# Refining a nanobody against a TusA family sulfurtransferase

The target is a small sulfurtransferase of the TusA family, from Gammaproteobacteria. The site is a mostly helical surface with an adjoining loop, where hydrophobic side chains lie beside charged and polar ones. The binder is a 124-residue nanobody. Every structure and outcome here is predicted, and none is measured.

Target sequence: MSAPIREFDVSGVAAPFYVLRAKQVLDQMAVGQILALTTDAPHAPREIRSLVEHLGHQLVSGEATGGSHRFMIRRL

Starting nanobody: QVQLVESGGGLVQPGGSLRLSCAASGFTLSGSLMGWFRQDPGKEREFVAALLWFVGVTAYADSVKGRFTISRDNAKNTLYLQMNNPKPEDTAVYYCARNTRLGTNGFNEEDYYWGQGTQVTVSS

Co-folded model of the target and the binder:
Amino acid sequence: MSAPIREFDVSGVAAPFYVLRAKQVLDQMAVGQILALTTDAPHAPREIRSLVEHLGHQLVSGEATGGSHRFMIRRL
Amino acid sequence: QVQLVESGGGLVQPGGSLRLSCAASGFTLSGSLMGWFRQDPGKEREFVAALLWFVGVTAYADSVKGRFTISRDNAKNTLYLQMNNPKPEDTAVYYCARNTRLGTNGFNEEDYYWGQGTQVTVSS
Repeated sequence: MSAPIREFDVSGVAAPFYVLRAKQVLDQMAVGQILALTTDAPHAPREIRSLVEHLGHQLVSGEATGGSHRFMIRRL
Repeated sequence: QVQLVESGGGLVQPGGSLRLSCAASGFTLSGSLMGWFRQDPGKEREFVAALLWFVGVTAYADSVKGRFTISRDNAKNTLYLQMNNPKPEDTAVYYCARNTRLGTNGFNEEDYYWGQGTQVTVSS
């Protein structure tokens, strides 16, 4: 069985704060766990990719719908 | 002891440029959210720009977008504000700030350590 997905909704939290909060959650997660991060920050695709690359994790997917973004990030 | 020391303020003409510096000491910058605020006499302090140090994610007030650039120099532990094409309405005391609390969702004054400020005057 895969590790459980951790849901974290930071809609309404502007850059750069939502990026910092995502980092804090990822730092607390076990290796192999997936974070499902939701945000309405307008530049989230670029900013989350930058975060994930900096921390050395894996950006599994990213989707955008109606001004909202949802990212699946694997803690490595 | 956390210290933030601003410099580089002064008189500038509209359309010119000025770079403010904030030398930081007494804390680890890699986990820091830092920024610039400004204040006119008798008014509330206004957010100008912020930078999340470790990834360089930035935010700007709408009034300065495209004209001001926040940046950093890791080797010197220094935050910068490059002010291009300043306007008379940019006249203010500019403060360097560092977020003191995790989990803040905004730019509330009580959540920051503040420098002493540097005056910028844009001639009309």

Numbering is sequential along each chain and follows no antibody scheme. At the start, the nanobody's CDR1 loop sets L33 against target P16 and F17. In CDR2, binder L52, F54, V55 and V57 cover target residues including V19, L20, K23 and H54. In CDR3, binder N105 hydrogen-bonds to target R21, and binder F107 meets target F17.

Each step makes replacements in the nanobody and compares the result with the parent sequence, the top-ranked design up to that point. Only a variant that ranks better becomes the next parent.

## Step 1: N99->L

Binder N99, in CDR3, has no lasting contact with the target.

With leucine, predicted affinity increases, and this variant becomes the parent sequence. L99 only grazes target L20, so direct contact explains little. A nonpolar side chain may suit the edge of this hydrophobic patch better than an amide, or may help support CDR3.

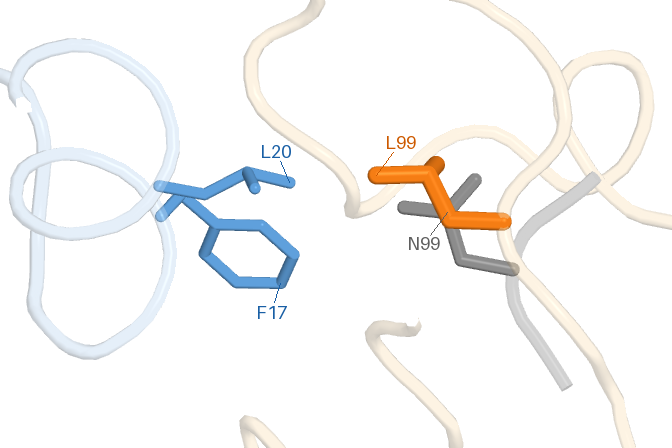
N99->L near target F17 and L20, with the old side chain gray, the new one orange and target residues blue. Throughout, dashed lines are the polar contacts of just the one model drawn; the text counts only contacts that most of the models share.

## Step 2: L52->P

Binder L52, in CDR2, rests against target V19 and L20.

The variant ranks worse. P52 meets target P16 instead, and its neighbors shift: binder W53 reaches target L20 and K23, binder F54 trades target K23 for V19, and binder V55 loses target H54. Proline's short, rigid ring probably reshapes the loop into a poorer fit.

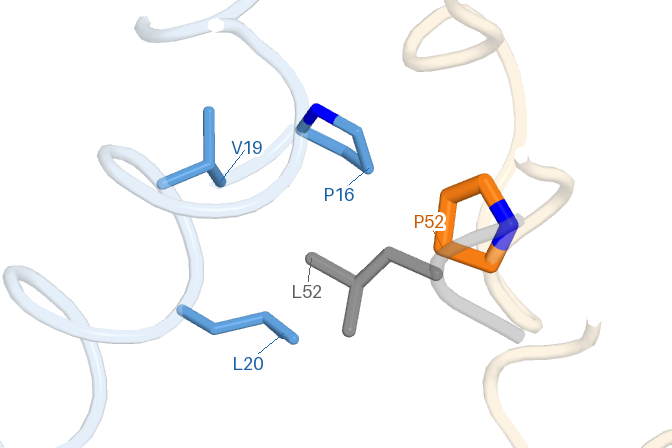
L52->P beside target P16, V19 and L20.

## Step 3: L102->S

In CDR3, binder L102 lies against target Q24.

Predicted affinity is essentially unchanged, so the parent keeps leucine. S102 just brushes Q24, while binder N105 picks up target V13. The leucine's contact with polar Q24 seems to be worth little, or the new contact offsets its loss.

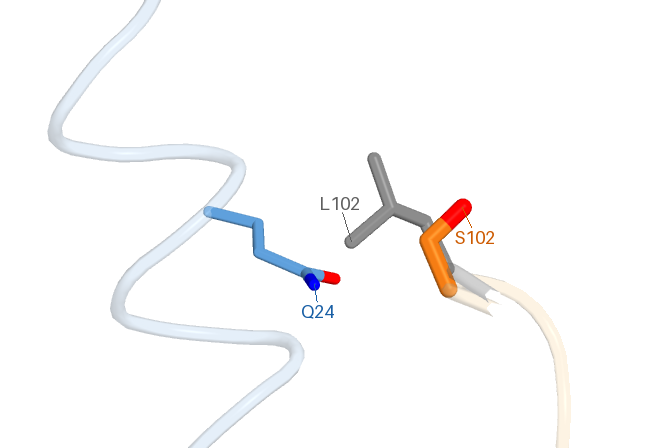
L102->S next to target Q24.

## Step 4: L99->S

Binder L99 makes only glancing contact with target L20.

Predicted affinity decreases sharply, and the complex can no longer be modelled reliably. Leucine now outranks both asparagine and serine, which suggests that nonpolar bulk matters here even with little direct contact.

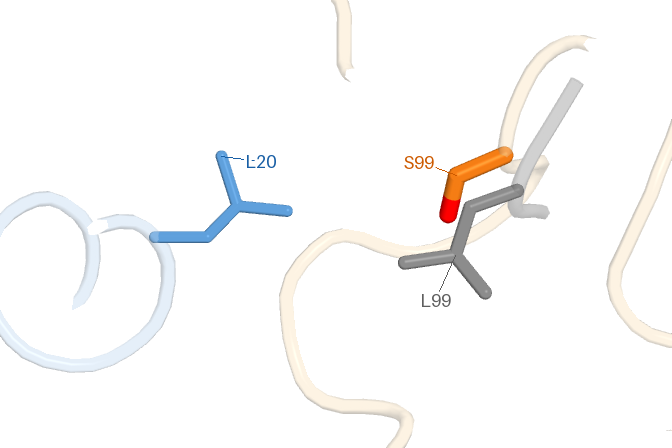
L99->S near target L20.

## Step 5: V57->R

Binder V57, in CDR2, sits against target P16 and E47.

This design ranks far worse, with no dependable placement on the target. Although E47 might look like a salt-bridge partner, arginine is probably too long and polar for the space beside P16.

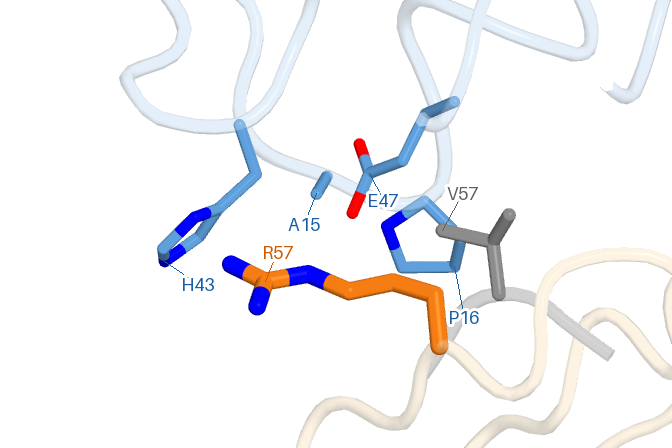
V57->R among target A15, P16, H43 and E47.

## Step 6: Y112->R

Binder Y112, late in CDR3, lightly touches target F17.

Predicted affinity decreases. R112 has no persistent target contact, binder V55 loses target H54, and binder L102 gains target L20. The tyrosine may help hold CDR3 in shape, or a positive charge may be unwelcome on a binder approaching target R21 and K23.

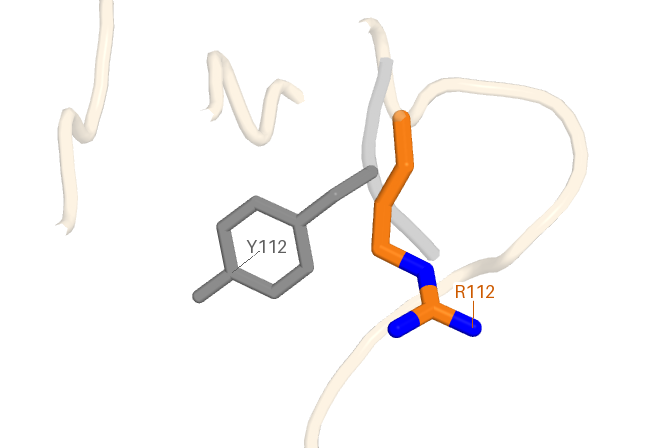
Y112->R, with the old binder laid onto the new pose and no target residue close enough to draw.

## Step 7: F107->Y

The ring of binder F107, in CDR3, leans on target F17.

The two designs rank about level, and phenylalanine stays. Y107 keeps the F17 contact, so the aromatic ring seems to do the work, and the added hydroxyl is tolerated.

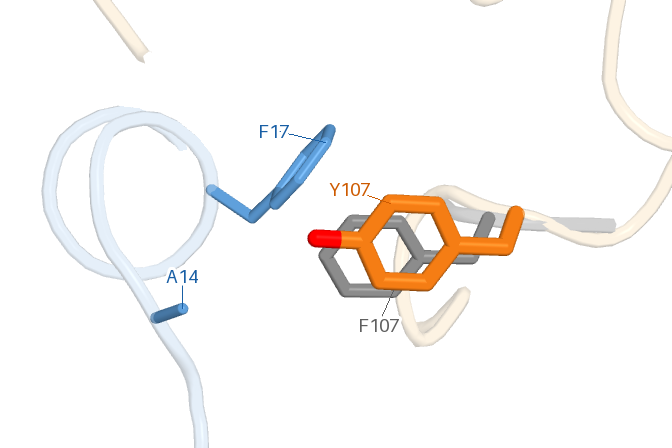
F107->Y beside target A14 and F17.

## Step 8: L33->Y

In the parent sequence, binder L33 nestles among target P16, F17 and L20.

Tyrosine brings a large decrease in predicted affinity and leaves the binding mode uncertain. Its rigid ring and hydroxyl probably cannot fit where leucine does.

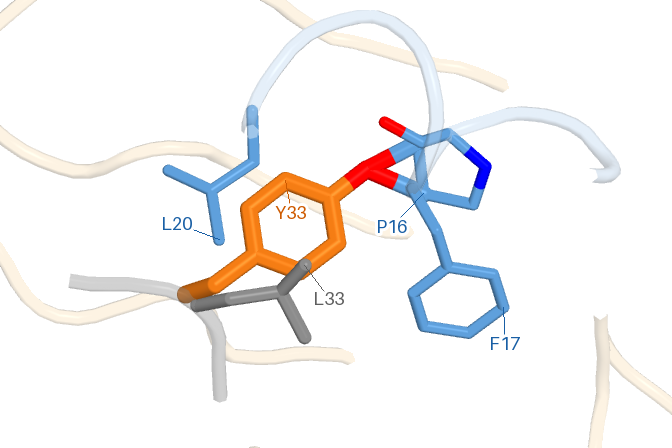
L33->Y against target P16, F17 and L20.

## Step 9: G106->N

Binder G106, in CDR3, skims target F17.

Predicted affinity holds about steady, and the parent retains glycine. N106 makes fuller contact with F17, and binder L102 reaches target L20. There appears to be room for a modest side chain, but the added contact brings no clear benefit.

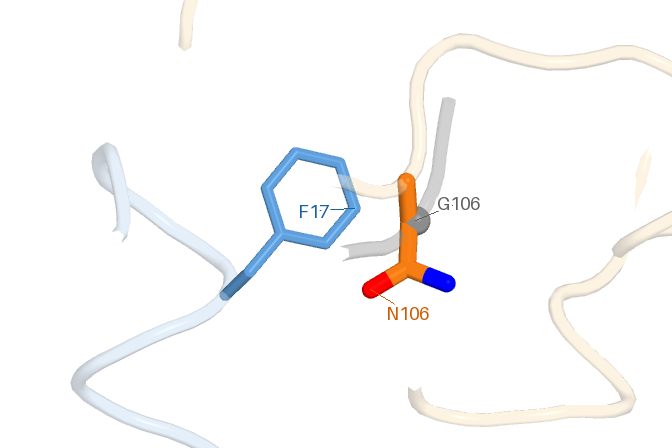
G106->N next to target F17.

## Step 10: A59->F/G106->I

Binder A59, in CDR2, lies just within reach of target A15 and P16, as binder G106 does of target F17.

The pair ranks far worse, and no trustworthy complex emerges. Both replacements add bulk where the chains already come close, so crowding is plausible, but either one could be responsible.

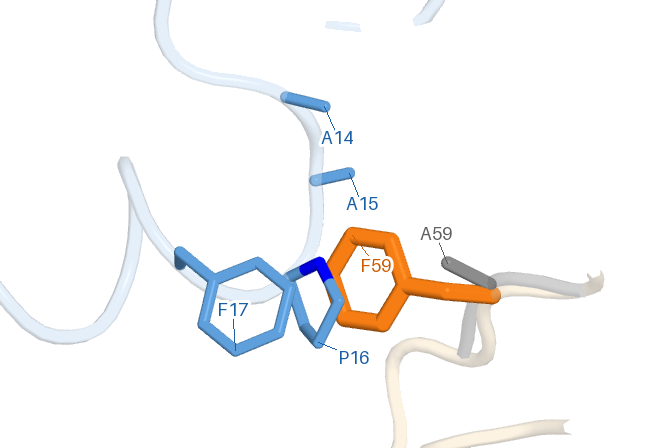
A59->F near target A14, A15, P16 and F17, with the variant laid onto the earlier design's pose.

## Step 11: L52->S/F107->Y

Binder L52 covers target V19 and L20, while binder F107 meets target F17.

Predicted affinity decreases steeply, and the nanobody's position becomes uncertain. Since F107->Y alone is neutral in step 7, serine is the likelier cause. It is probably too small and polar to cover V19 and L20.

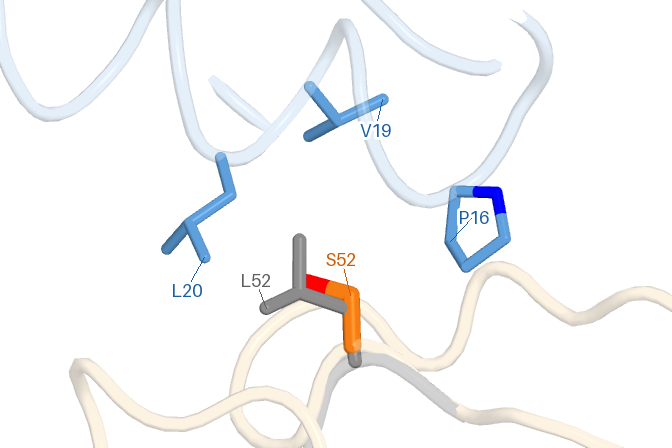
L52->S beside target P16, V19 and L20.

## Step 12: L102->Y/G103->D

Binder L102 touches target Q24, and the backbone of binder G103 hydrogen-bonds to target R21.

The result ranks worse than the parent sequence. Y102 spans target L20 and Q24, but D103 forms no stable contact, despite carrying a charge opposite to R21's. Binder L52 also loses target L20. The missing hydrogen bond may matter, though the two replacements cannot be separated.

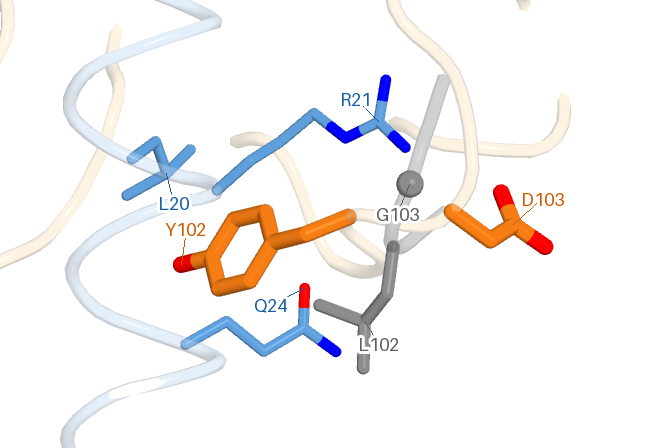
L102->Y/G103->D near target L20, R21 and Q24.

## Step 13: G106->W

Binder G106, with no side chain, only just reaches target F17.

With tryptophan, predicted affinity decreases. W106 does lie against F17, but so does the neutral asparagine of step 9. The much larger indole may strain the loop or crowd its neighbors.

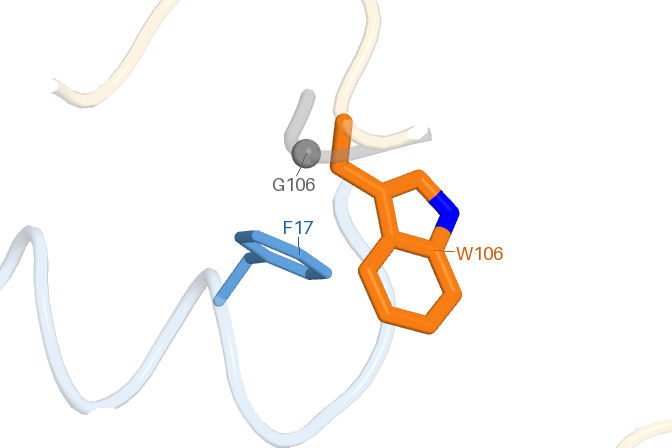
G106->W next to target F17.

## Step 14: L33->M

Binder L33 fills the space beside target P16, F17 and L20.

Methionine ranks worse. It touches the same residues, so the contacts do not explain the difference. A flexible, unbranched chain may fill the space less snugly and give up more freedom on binding.

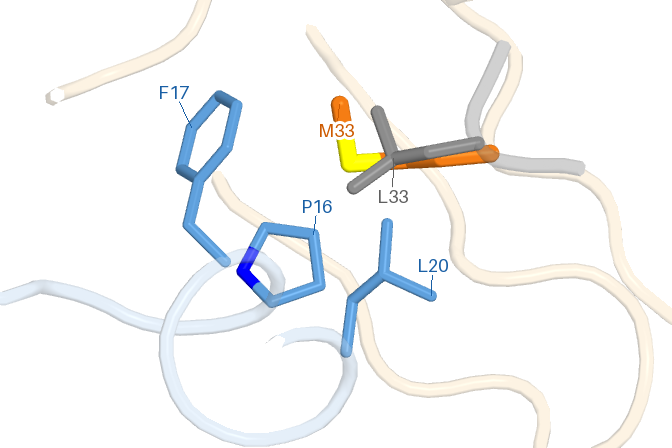
L33->M against target P16, F17 and L20.

## Step 15: L33->N/F54->K

Binder L33 contacts target P16, F17 and L20. Binder F54, in CDR2, spreads across target K23, L51, H54 and L55.

There is a large decrease in predicted affinity, and no credible complex is modelled. Asparagine brings an amide to a nonpolar patch, and lysine brings positive charge near target K23. Either or both could account for the result.

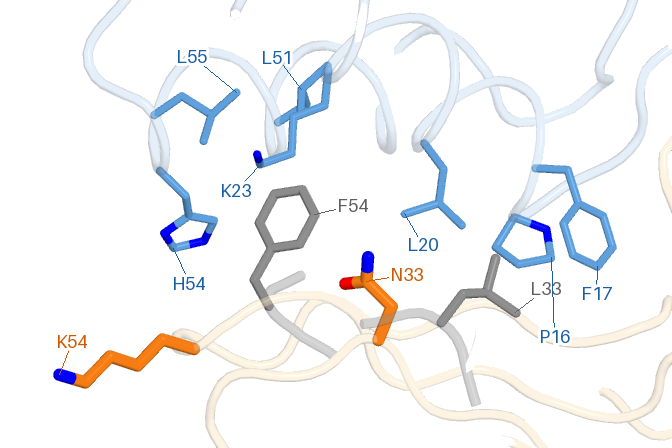
L33->N/F54->K with target P16, F17, L20, K23, L51, H54 and L55.

## Step 16: L52->I/L102->I

Binder L52 lies on target V19 and L20, and binder L102 on target Q24.

Predicted affinity decreases. Both isoleucines keep those contacts, with I52 adding target P16 and I102 adding target L20 and R21. However, binder G103 loses its backbone hydrogen bond to R21. As in step 12, that loss accompanies a poorer rank, but neither replacement is tested alone.

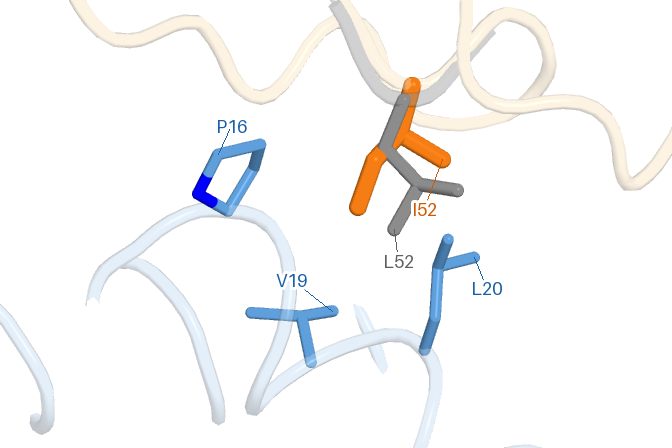
L52->I beside target P16, V19 and L20.

## Step 17: L33->I

Binder L33 sits against the hydrophobic cluster of target P16, F17 and L20.

Isoleucine ranks better and enters the parent sequence. Its partners are unchanged, so the gain probably comes from shape. Branching close to the backbone makes it less flexible, and it may fit this space more closely than leucine, methionine or tyrosine.

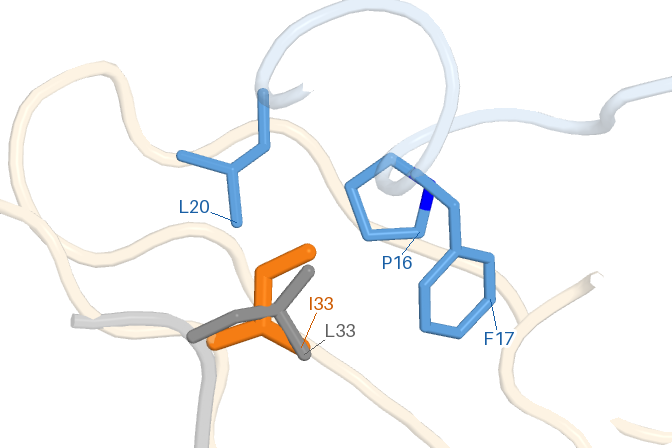
L33->I against target P16, F17 and L20.

## Step 18: L29->V/F54->I

Binder L29, in CDR1, has no consistent target contact, while binder F54 touches target K23, L51, H54 and L55.

Predicted affinity increases, and both replacements are kept. V29 stays clear of the target, I54 retains only target K23 and H54, and the backbone of binder L102 gains a hydrogen bond to target R21. Smaller side chains may let the loops settle more favorably, but neither replacement can be credited alone.

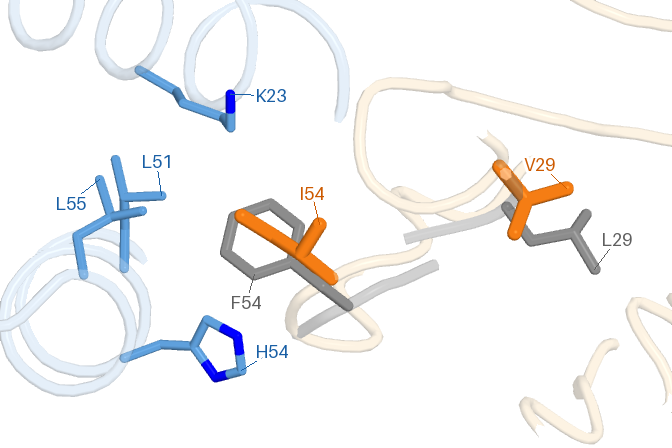
L29->V/F54->I, with target K23, L51, H54 and L55 drawn.

## The resulting design

The best design carries L29->V/L33->I/F54->I/N99->L. It ranks far better than the starting nanobody, and its interface is predicted with confidence.

Final sequence: QVQLVESGGGLVQPGGSLRLSCAASGFTVSGSIMGWFRQDPGKEREFVAALLWIVGVTAYADSVKGRFTISRDNAKNTLYLQMNNPKPEDTAVYYCARLTRLGTNGFNEEDYYWGQGTQVTVSS

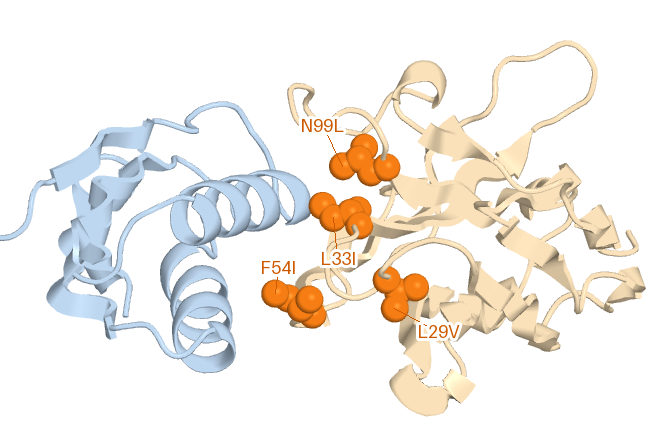
The whole final complex, with the target pale blue, the binder pale orange and side chains that differ from the start as orange spheres.

## What this target wants from a binder

The predictions favor medium-sized aliphatic side chains over the target's hydrophobic patch of P16, F17, V19 and L20. On the binder, that means isoleucine at 33, leucine at 52, valine at 57 and leucine at 99, which touches target F17 in the final model. Binder position 107 accepts either phenylalanine or tyrosine against F17. Near target K23 and H54, binder I54 suffices, at least alongside V29, with binder V55 also meeting H54.

The polar anchor appears to be target R21, which hydrogen-bonds to the backbone of binder L102, G103 and T104. The predictions favor preserving that stretch's shape, though serine is tolerated at 102.

On the binder, they disfavor tyrosine or methionine at 33, proline and probably serine at 52, serine or asparagine at 99, tryptophan at 106, and arginine at 57 or 112. No variant that adds a charge ranks better, and extra contacts alone do not raise predicted affinity. The models favor a close nonpolar fit that leaves the backbone hydrogen bonds to target R21 intact.